# Mutating a minibinder against a MaoC-like domain-containing protein

The target was a MaoC-like domain-containing protein from Actinomycetes.

Target sequence: MTGDTSSRSISQEQINAFGLASGGTGLIHTDPEYARRTKFGAPLVQGLYLFALVERQLAERDPKWAERGVLEATFVGPVKAGEEFHVEITDDADDADQTGRVLVRASTPEGEAIAGSAWLRSR

Starting minibinder: MDYLPIKLRLIYYKSKGDDDDDDDEIIKEYELEADGKSLKLKVYANGEIEIRYRDGDKDFTRTLNESDRIVGAILQDVIDKFLSLYQ

The two are predicted to dock like this:
């Protein structure tokens, strides 16, 4: 493994709290009985929750990110309540234009959840 | 199992040129794309939120004076709707 890596899980209680704060209160996140009936079988962490964790990690790496950063991420798979997931941020060794570009990946034991990149805009 | 990819881009703007009288006009922008459709949300320093939705020939713009909570609600609701189509 190269670059910054973090590991965590997000409880149903945290999912519900994020929903109240962000407005992301859909039943697939907040209602275990509803979620059990979907093909996912469990409540899902909001995509925005995962995105916000990446944002925070980027700002910790470089304060300039919060001024002129771009984060682009594709949600490619789910993260379930209580499921461990890993975020990896890796410097792009081929960043010839000096944008500070990083690659962002997040995954669970079942597969990839986020694939993306982040960089600093030129002024 | 295949998932419909949902792409979200966040752009932070630094308000600024030294000569710019309106240097806090846009503070951040969200762009959400899936299944050939897009939603763009611009968040302005004065509290206004501009929402633009595009789906082929449909092009729809609206301005709201809303909180950050409303931005999150709109974005996550759209993401969830793509999830339900995928079911």
């Amino acid at each position: 493994m190269t670059g910054d890596t973090s590991s965590r899980s997000i409880s149903q209680e945290q999912i519900n709290a994020f929903g109240l704060a962000s407005g992301g209160t859909g039943l697939i996140h907040t209602d275990p009985e509803y979620a059990r009936r979907t093909k996912f079988g469990a409540p899902l962490v909001q995509g925005l929750y995962l995105f916000a964790l990446v944002e925070r990690q980027l700002a910790e790496r470089d304060p300039k990110w919060a001024e002129r950063g771009v984060l682009e991420a594709t949600f490619v798979g789910p993260v379930k309540a209580g499921e461990e997931f890993h975020v990896e941020i890796t410097d792009d060794a081929d960043d010839a234009d000096q944008t500070g570009r990083v690659l962002v990946r997040a995954s669970t034991p079942e597969g990839e959840a986020i694939a993306g990149s982040a960089w600093l805009r030129s002024r | 199992m295949d998932y419909l990819p949902i792409k979200l881009r966040l752009i932070y703007y630094k308000s600024k040129g030294d000569d710019d009288d309106d240097d806090d006009e846009i503070i951040k922008e969200y762009e959400l794309e899936a299944d050939g459709k897009s939603l763009k949300l611009k968040v302005y320093a004065n509290g206004e939120i501009e929402i633009r939705y595009r789906d082929g020939d449909k092009d729809f713009t609206r301005t709201l004076n809303e909180s950050d909570r409303i931005v999150g609600a709109i974005l996550q609701d759209v993401i969830d709707k793509f999830l339900s189509l995928y079911q």

All structures and binding outcomes here were predicted by computation, and none was measured.

## Round 1: K37R

K37R was predicted to leave binding about where it was. This position, on the binder's third strand, made no consistent contact with the target as lysine or arginine, so exchanging one positive side chain for another probably had little to affect. The starting sequence remained the working design.

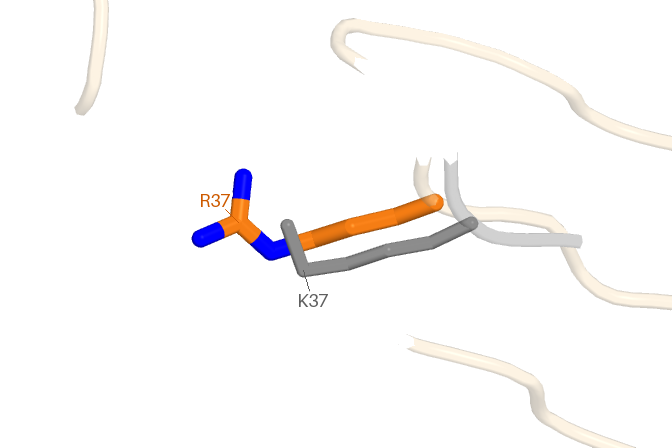
K37R, with no target residue near enough to draw; close-ups show the old side chain in gray, the new in orange and target residues in blue. Only one of the repeated predictions is pictured each time, with dashes for its possible hydrogen bonds; a bond that most other predictions lack is treated as absent in the text.

## Round 2: I11T+R69Q

The I11T+R69Q variant behaved as an improved binder in the model and became the working design. On the binder's first strand, T11 touched the target's V70 as isoleucine had, and nearby R9 gained contact with the target's W119. In the binder's helix, Q69 kept arginine's contacts with the target's A21 and S22 and added a hydrogen bond to the backbone of L20. That bond may have helped, but neither mutation was tested alone.

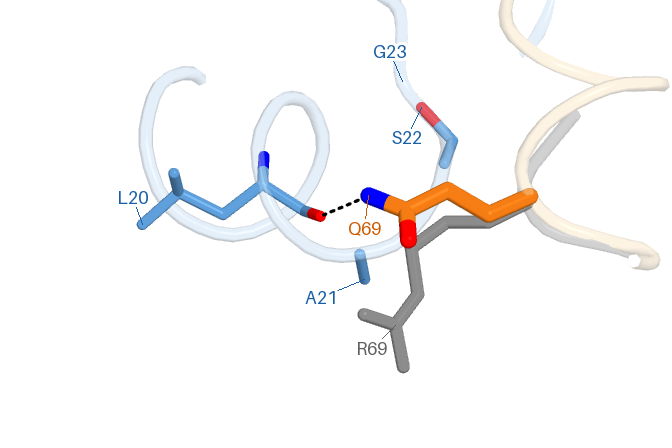
R69Q beside the target's L20, A21, S22 and G23.

## Round 3: L10P

The L10P change seemed to hurt predicted binding badly and was discarded. L10, on the first strand, had rested against the target's F51 and E55 and formed a backbone hydrogen bond with L71. With proline, the binder could not be placed reliably on the target. Proline lacks a backbone NH and fits strands poorly, so it probably disrupted the pairing between binder and target strands.

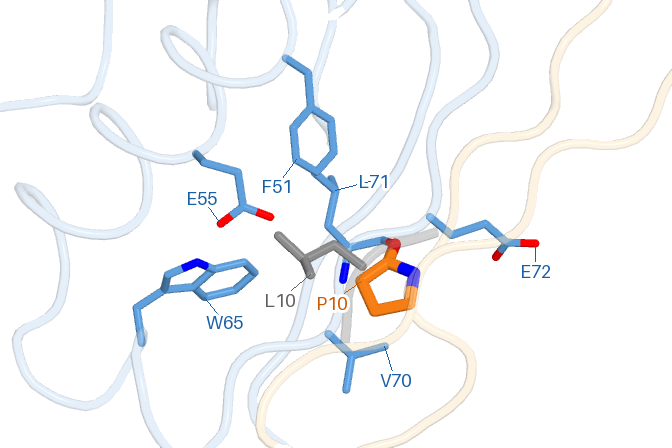
L10P with the target's F51, E55, W65, V70, L71 and E72.

## Round 4: L8D+Y13F

For L8D+Y13F, the prediction was much weaker binding than the working design's, and the pair was dropped. No trustworthy complex emerged. The binder's L8 had lain against the target's F51 and F75 while its backbone paired with A73, and loop residue Y13 had touched the target's R121. Burying a charged aspartate among aromatic rings is costly and is the likelier cause, although the loss of tyrosine's hydroxyl was not tested separately.

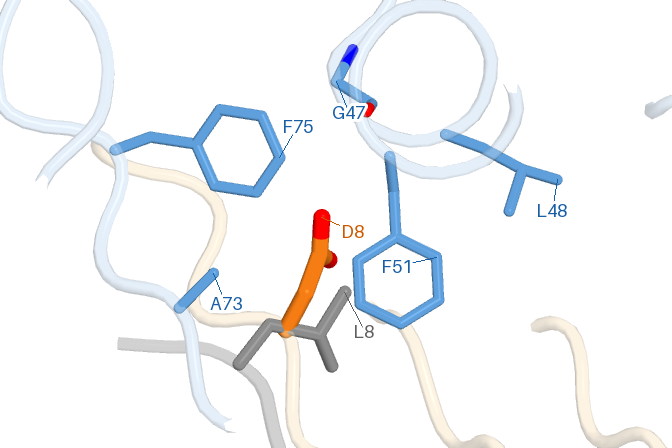
L8D among the target's G47, L48, F51, A73 and F75.

## Round 5: R9M+Q76S

R9M+Q76S underperformed the working design in predicted binding and was set aside. On the first strand, M9 still touched the target's V70 and E72 but lost W119 and the salt bridge to E72, which the binder's K7 took up. In the helix, Q76 had nestled against the target's G24, Q46 and L48 and hydrogen-bonded to the backbones of G47 and L48. The shorter serine only grazed G24 and L48. Either loss could explain the decline.

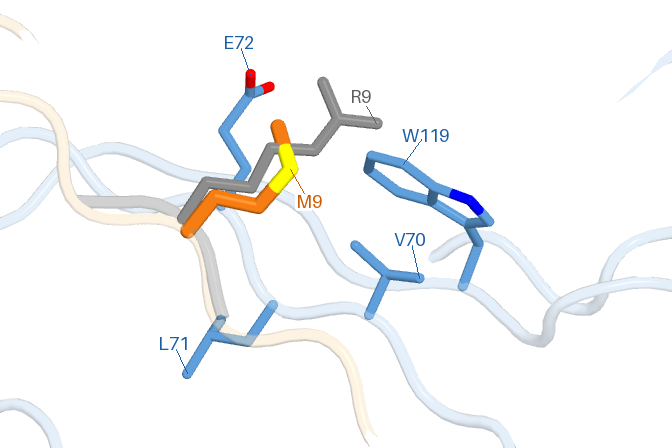
R9M beside the target's V70, L71, E72 and W119.

## Round 6: Y3Q+Q69K

Y3Q+Q69K was predicted to weaken binding and was not kept. Y3, in the binder's opening loop, had spread across the target's F40, F75, V76, G77 and P78, whereas glutamine found no lasting contact. K69 preserved the contacts with the target's L20, A21 and S22 and added G23. Losing the aromatic ring therefore looked the more likely cause, though the two mutations came together.

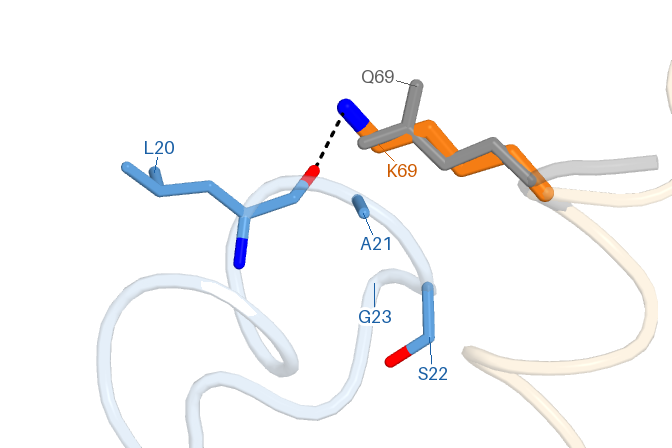
Q69K beside the target's L20, A21, S22 and G23.

## Round 7: K14I

The K14I variant behaved much like the working design in the prediction and was not adopted. In the loop after the first strand, both lysine and isoleucine touched the target's E67 and made a backbone-to-backbone hydrogen bond with it. Such a bond needs no particular side chain, which may explain why the charge was dispensable.

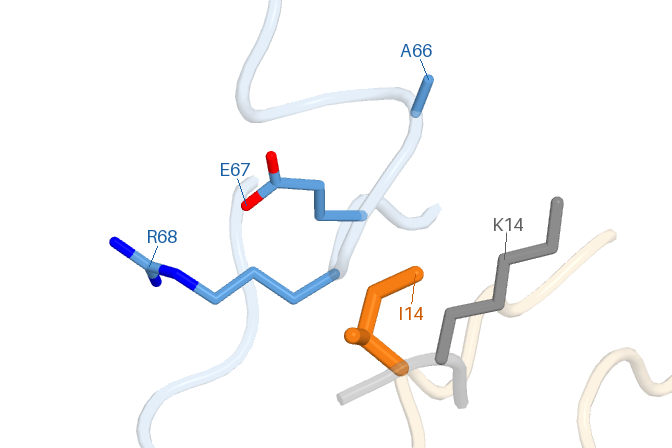
K14I near the target's A66, E67 and R68.

## Round 8: Y86S

The Y86S change seemed to help predicted binding and joined the working design. Near the end of the binder's helix, Y86 had made a backbone hydrogen bond to the target's K39, which serine only brushed in this model. Meanwhile, the binder's L83 gained contact with the target's L44. Removing the bulky ring may have let the helix end settle more snugly, an indirect benefit.

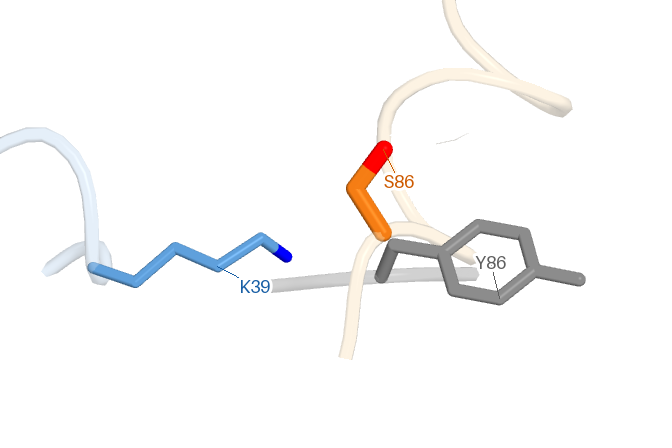
Y86S next to the target's K39.

## Round 9: I6K

With I6K, the modelled binding was far weaker, so isoleucine stayed. This first-strand position kept its backbone hydrogen bond with the target's F75 but lost its side-chain packing there. The binder's helix also rearranged its contacts: L83 moved to the target's F75, and L85 took its place against F40 and L44. A charged side chain was probably a poor partner for this nonpolar patch.

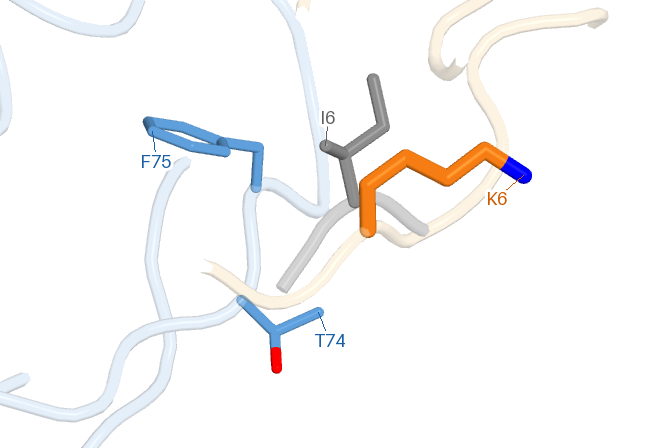
I6K beside the target's T74 and F75.

## Round 10: I6E+L10A

I6E+L10A fell far short of the working design in predicted binding and was rejected. Like lysine, E6 kept the backbone bond to the target's F75 and lost the packing. A10 still paired with the target's L71 and touched F51, but no longer reached E55. The two effects could not be separated, yet the result suggested that strand hydrogen bonds needed support from well-fitted nonpolar side chains.

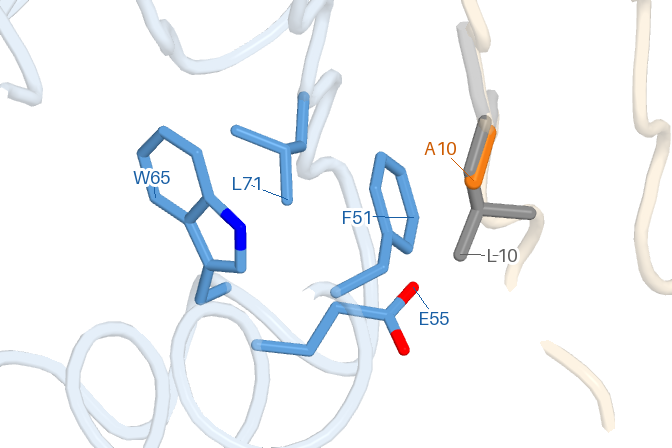
L10A with the target's F51, E55, W65 and L71.

## Round 11: L83F

The predicted effect of L83F was to weaken binding, and leucine was retained. From the binder's helix, L83 had fitted against the target's F40 and L44. Phenylalanine lost both and made only glancing contact with F75 and G77. Both side chains are hydrophobic, so shape was the probable issue: the larger, rigid ring apparently could not sit where leucine had.

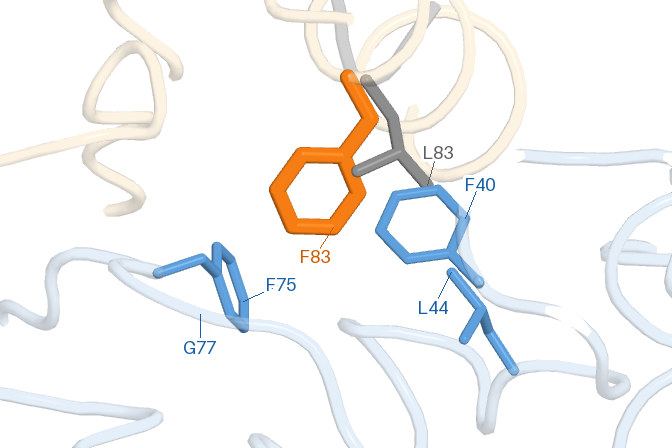
L83F with the target's F40, L44, F75 and G77.

## Round 12: A73L

The A73L variant behaved as a better binder in the model and became the working design. In the binder's helix, A73 had touched the target's G23 and made a backbone hydrogen bond with S22, while leucine only skimmed both. The binder's Q76 also lost its bond to the target's G47, so local contacts did not explain the gain. Farther along, the binder's Q87 gained contact with the target's I28 and a hydrogen bond to Y34, perhaps through a small shift of the helix.

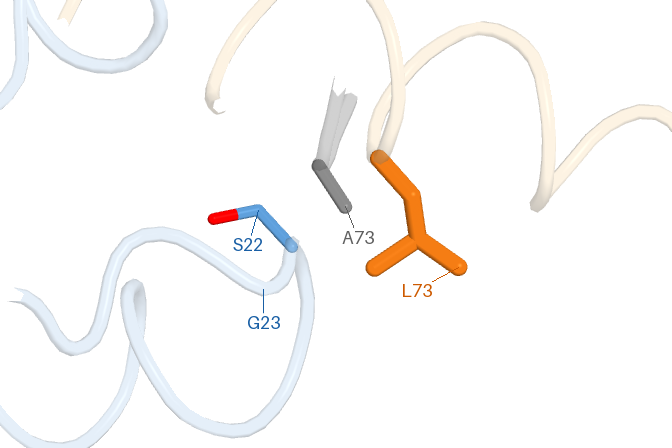
A73L beside the target's S22 and G23.

## Round 13: I79L+S86L

The I79L+S86L change seemed to hurt predicted binding greatly and was discarded. In the helix, L79 kept isoleucine's contact with the target's L48 and added G47 and F75. Position 86 made a backbone hydrogen bond to the target's K39 as either serine or leucine. The binder's Q87 traded the target's I28 for T38. These contacts did not account for so large a drop, and neither mutation could be singled out.

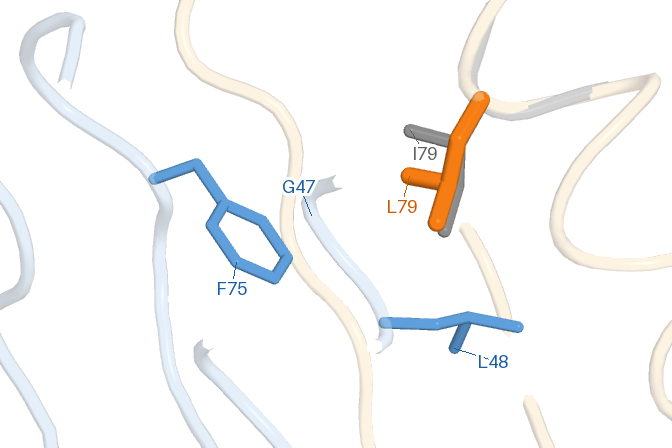
I79L with the target's G47, L48 and F75.

## Round 14: L4Y

For L4Y, the prediction was a large loss of binding, and the working design stood. L4, in the binder's opening loop, had only grazed the target's F75, and tyrosine made no persistent contact. Elsewhere, the binder's L83 lost the target's F40 and L44, and Q87 lost I28. The larger ring may have disturbed how the binder's loop and helix end sat together.

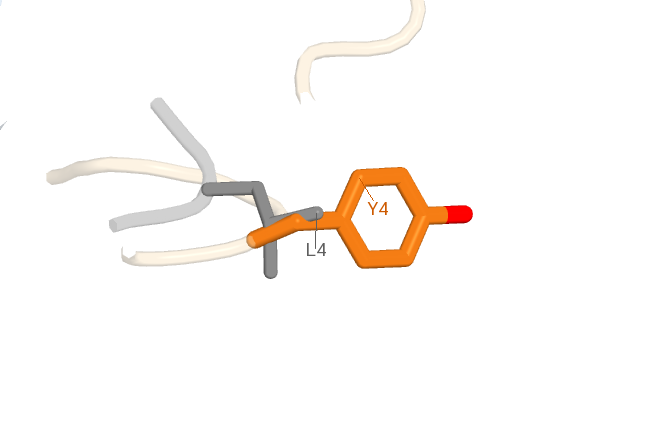
L4Y, with no target residue near enough to draw.

## Round 15: Y3R

Y3R trailed the working design by a wide margin in predicted binding and was dropped. Arginine lost tyrosine's contact with the target's F75 and only brushed F40, V76, G77 and P78. The binder's L83 again came away from the target's F40 and L44. Together with the earlier glutamine variant, this suggested that the largely nonpolar surface suited a flat aromatic ring better than a flexible polar chain.

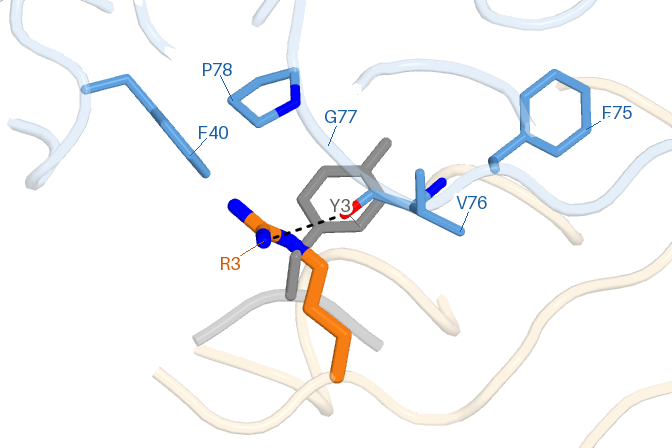
Y3R with the target's F40, F75, V76, G77 and P78.

## Round 16: K14L

K14L left predicted binding essentially unchanged and was not carried forward. The binder's K14 now only grazed the target's E67. Leucine restored closer contact and the backbone hydrogen bond, and neighboring S15 also bonded to E67, but the binder's Y13 lost its bond to the target's R121. As with isoleucine, this loop position appeared tolerant.

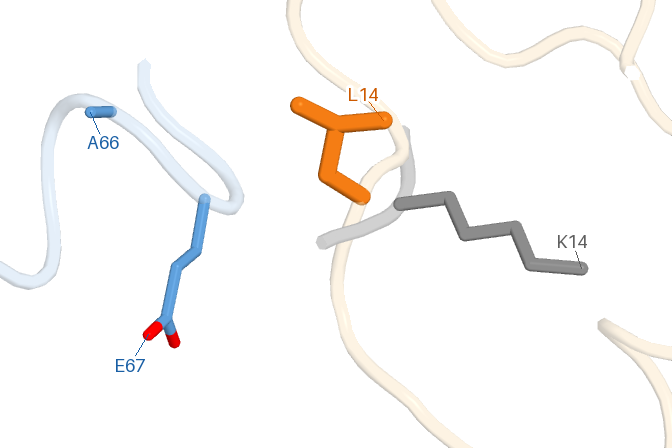
K14L near the target's A66 and E67.

## Round 17: S15Y

The S15Y variant behaved as the working design's equal in the model, so serine stayed. In the same binder loop, S15 had lightly touched the target's E67, and tyrosine lightly touched R121 instead. Neither made substantial contact, which probably explains the indifference to size.

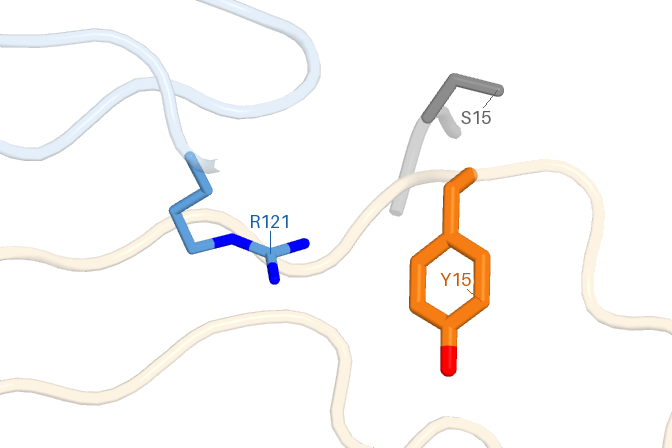
S15Y near the target's R121, with the old binder laid onto the new pose.

## The final design

The best design overall carried I11T+R69Q+A73L+Y86S. It was predicted to bind far better than the starting sequence, with a confidently modelled interface.

Final sequence: MDYLPIKLRLTYYKSKGDDDDDDDEIIKEYELEADGKSLKLKVYANGEIEIRYRDGDKDFTRTLNESDQIVGLILQDVIDKFLSLSQ

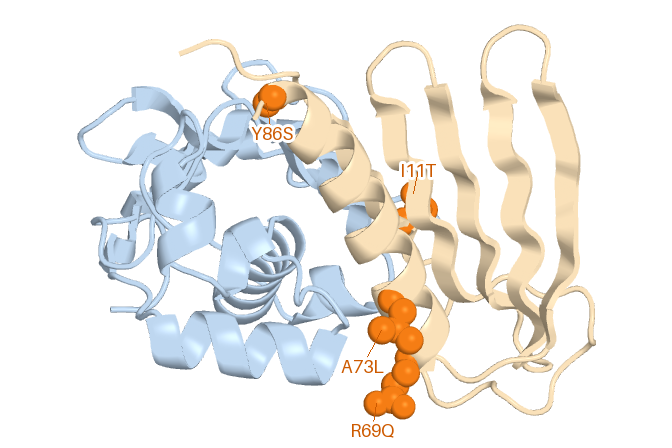
The final complex, with the target in pale blue, the binder in pale orange and side chains that differ from the start as orange spheres.

## What this target wants from a binder

The predictions favored a binder strand whose I6, L8, L10 and Y12 paired through the backbone with the target's F75, A73, L71 and G69. Nonpolar side chains at binder positions 6, 8 and 10 covered the target's F75 and F51, while the positive K7 and R9 complemented its E72. Just before the strand, aromatic Y3 suited the target's F40 and F75 through P78.

Along the binder's helix, the models favored leucine at 83 against the target's I28, F40 and L44, with L75 and I79 covering L48. Polar residues supplied hydrogen bonds: Q76 to the target's L48 backbone, D80 to H29 and Q87 to Y34, though none was tested alone. Leucine at 73 and serine at 86 helped in the predictions, probably indirectly, while T11 and Q69 were supported only as a pair.

The predictions argued against proline at binder position 10, charge at 6 and probably 8, flexible polar chains at 3, and bulkier rings in place of L4 or L83. Positions 14, 15 and 37 tolerated the mutations tried but offered no predicted gain.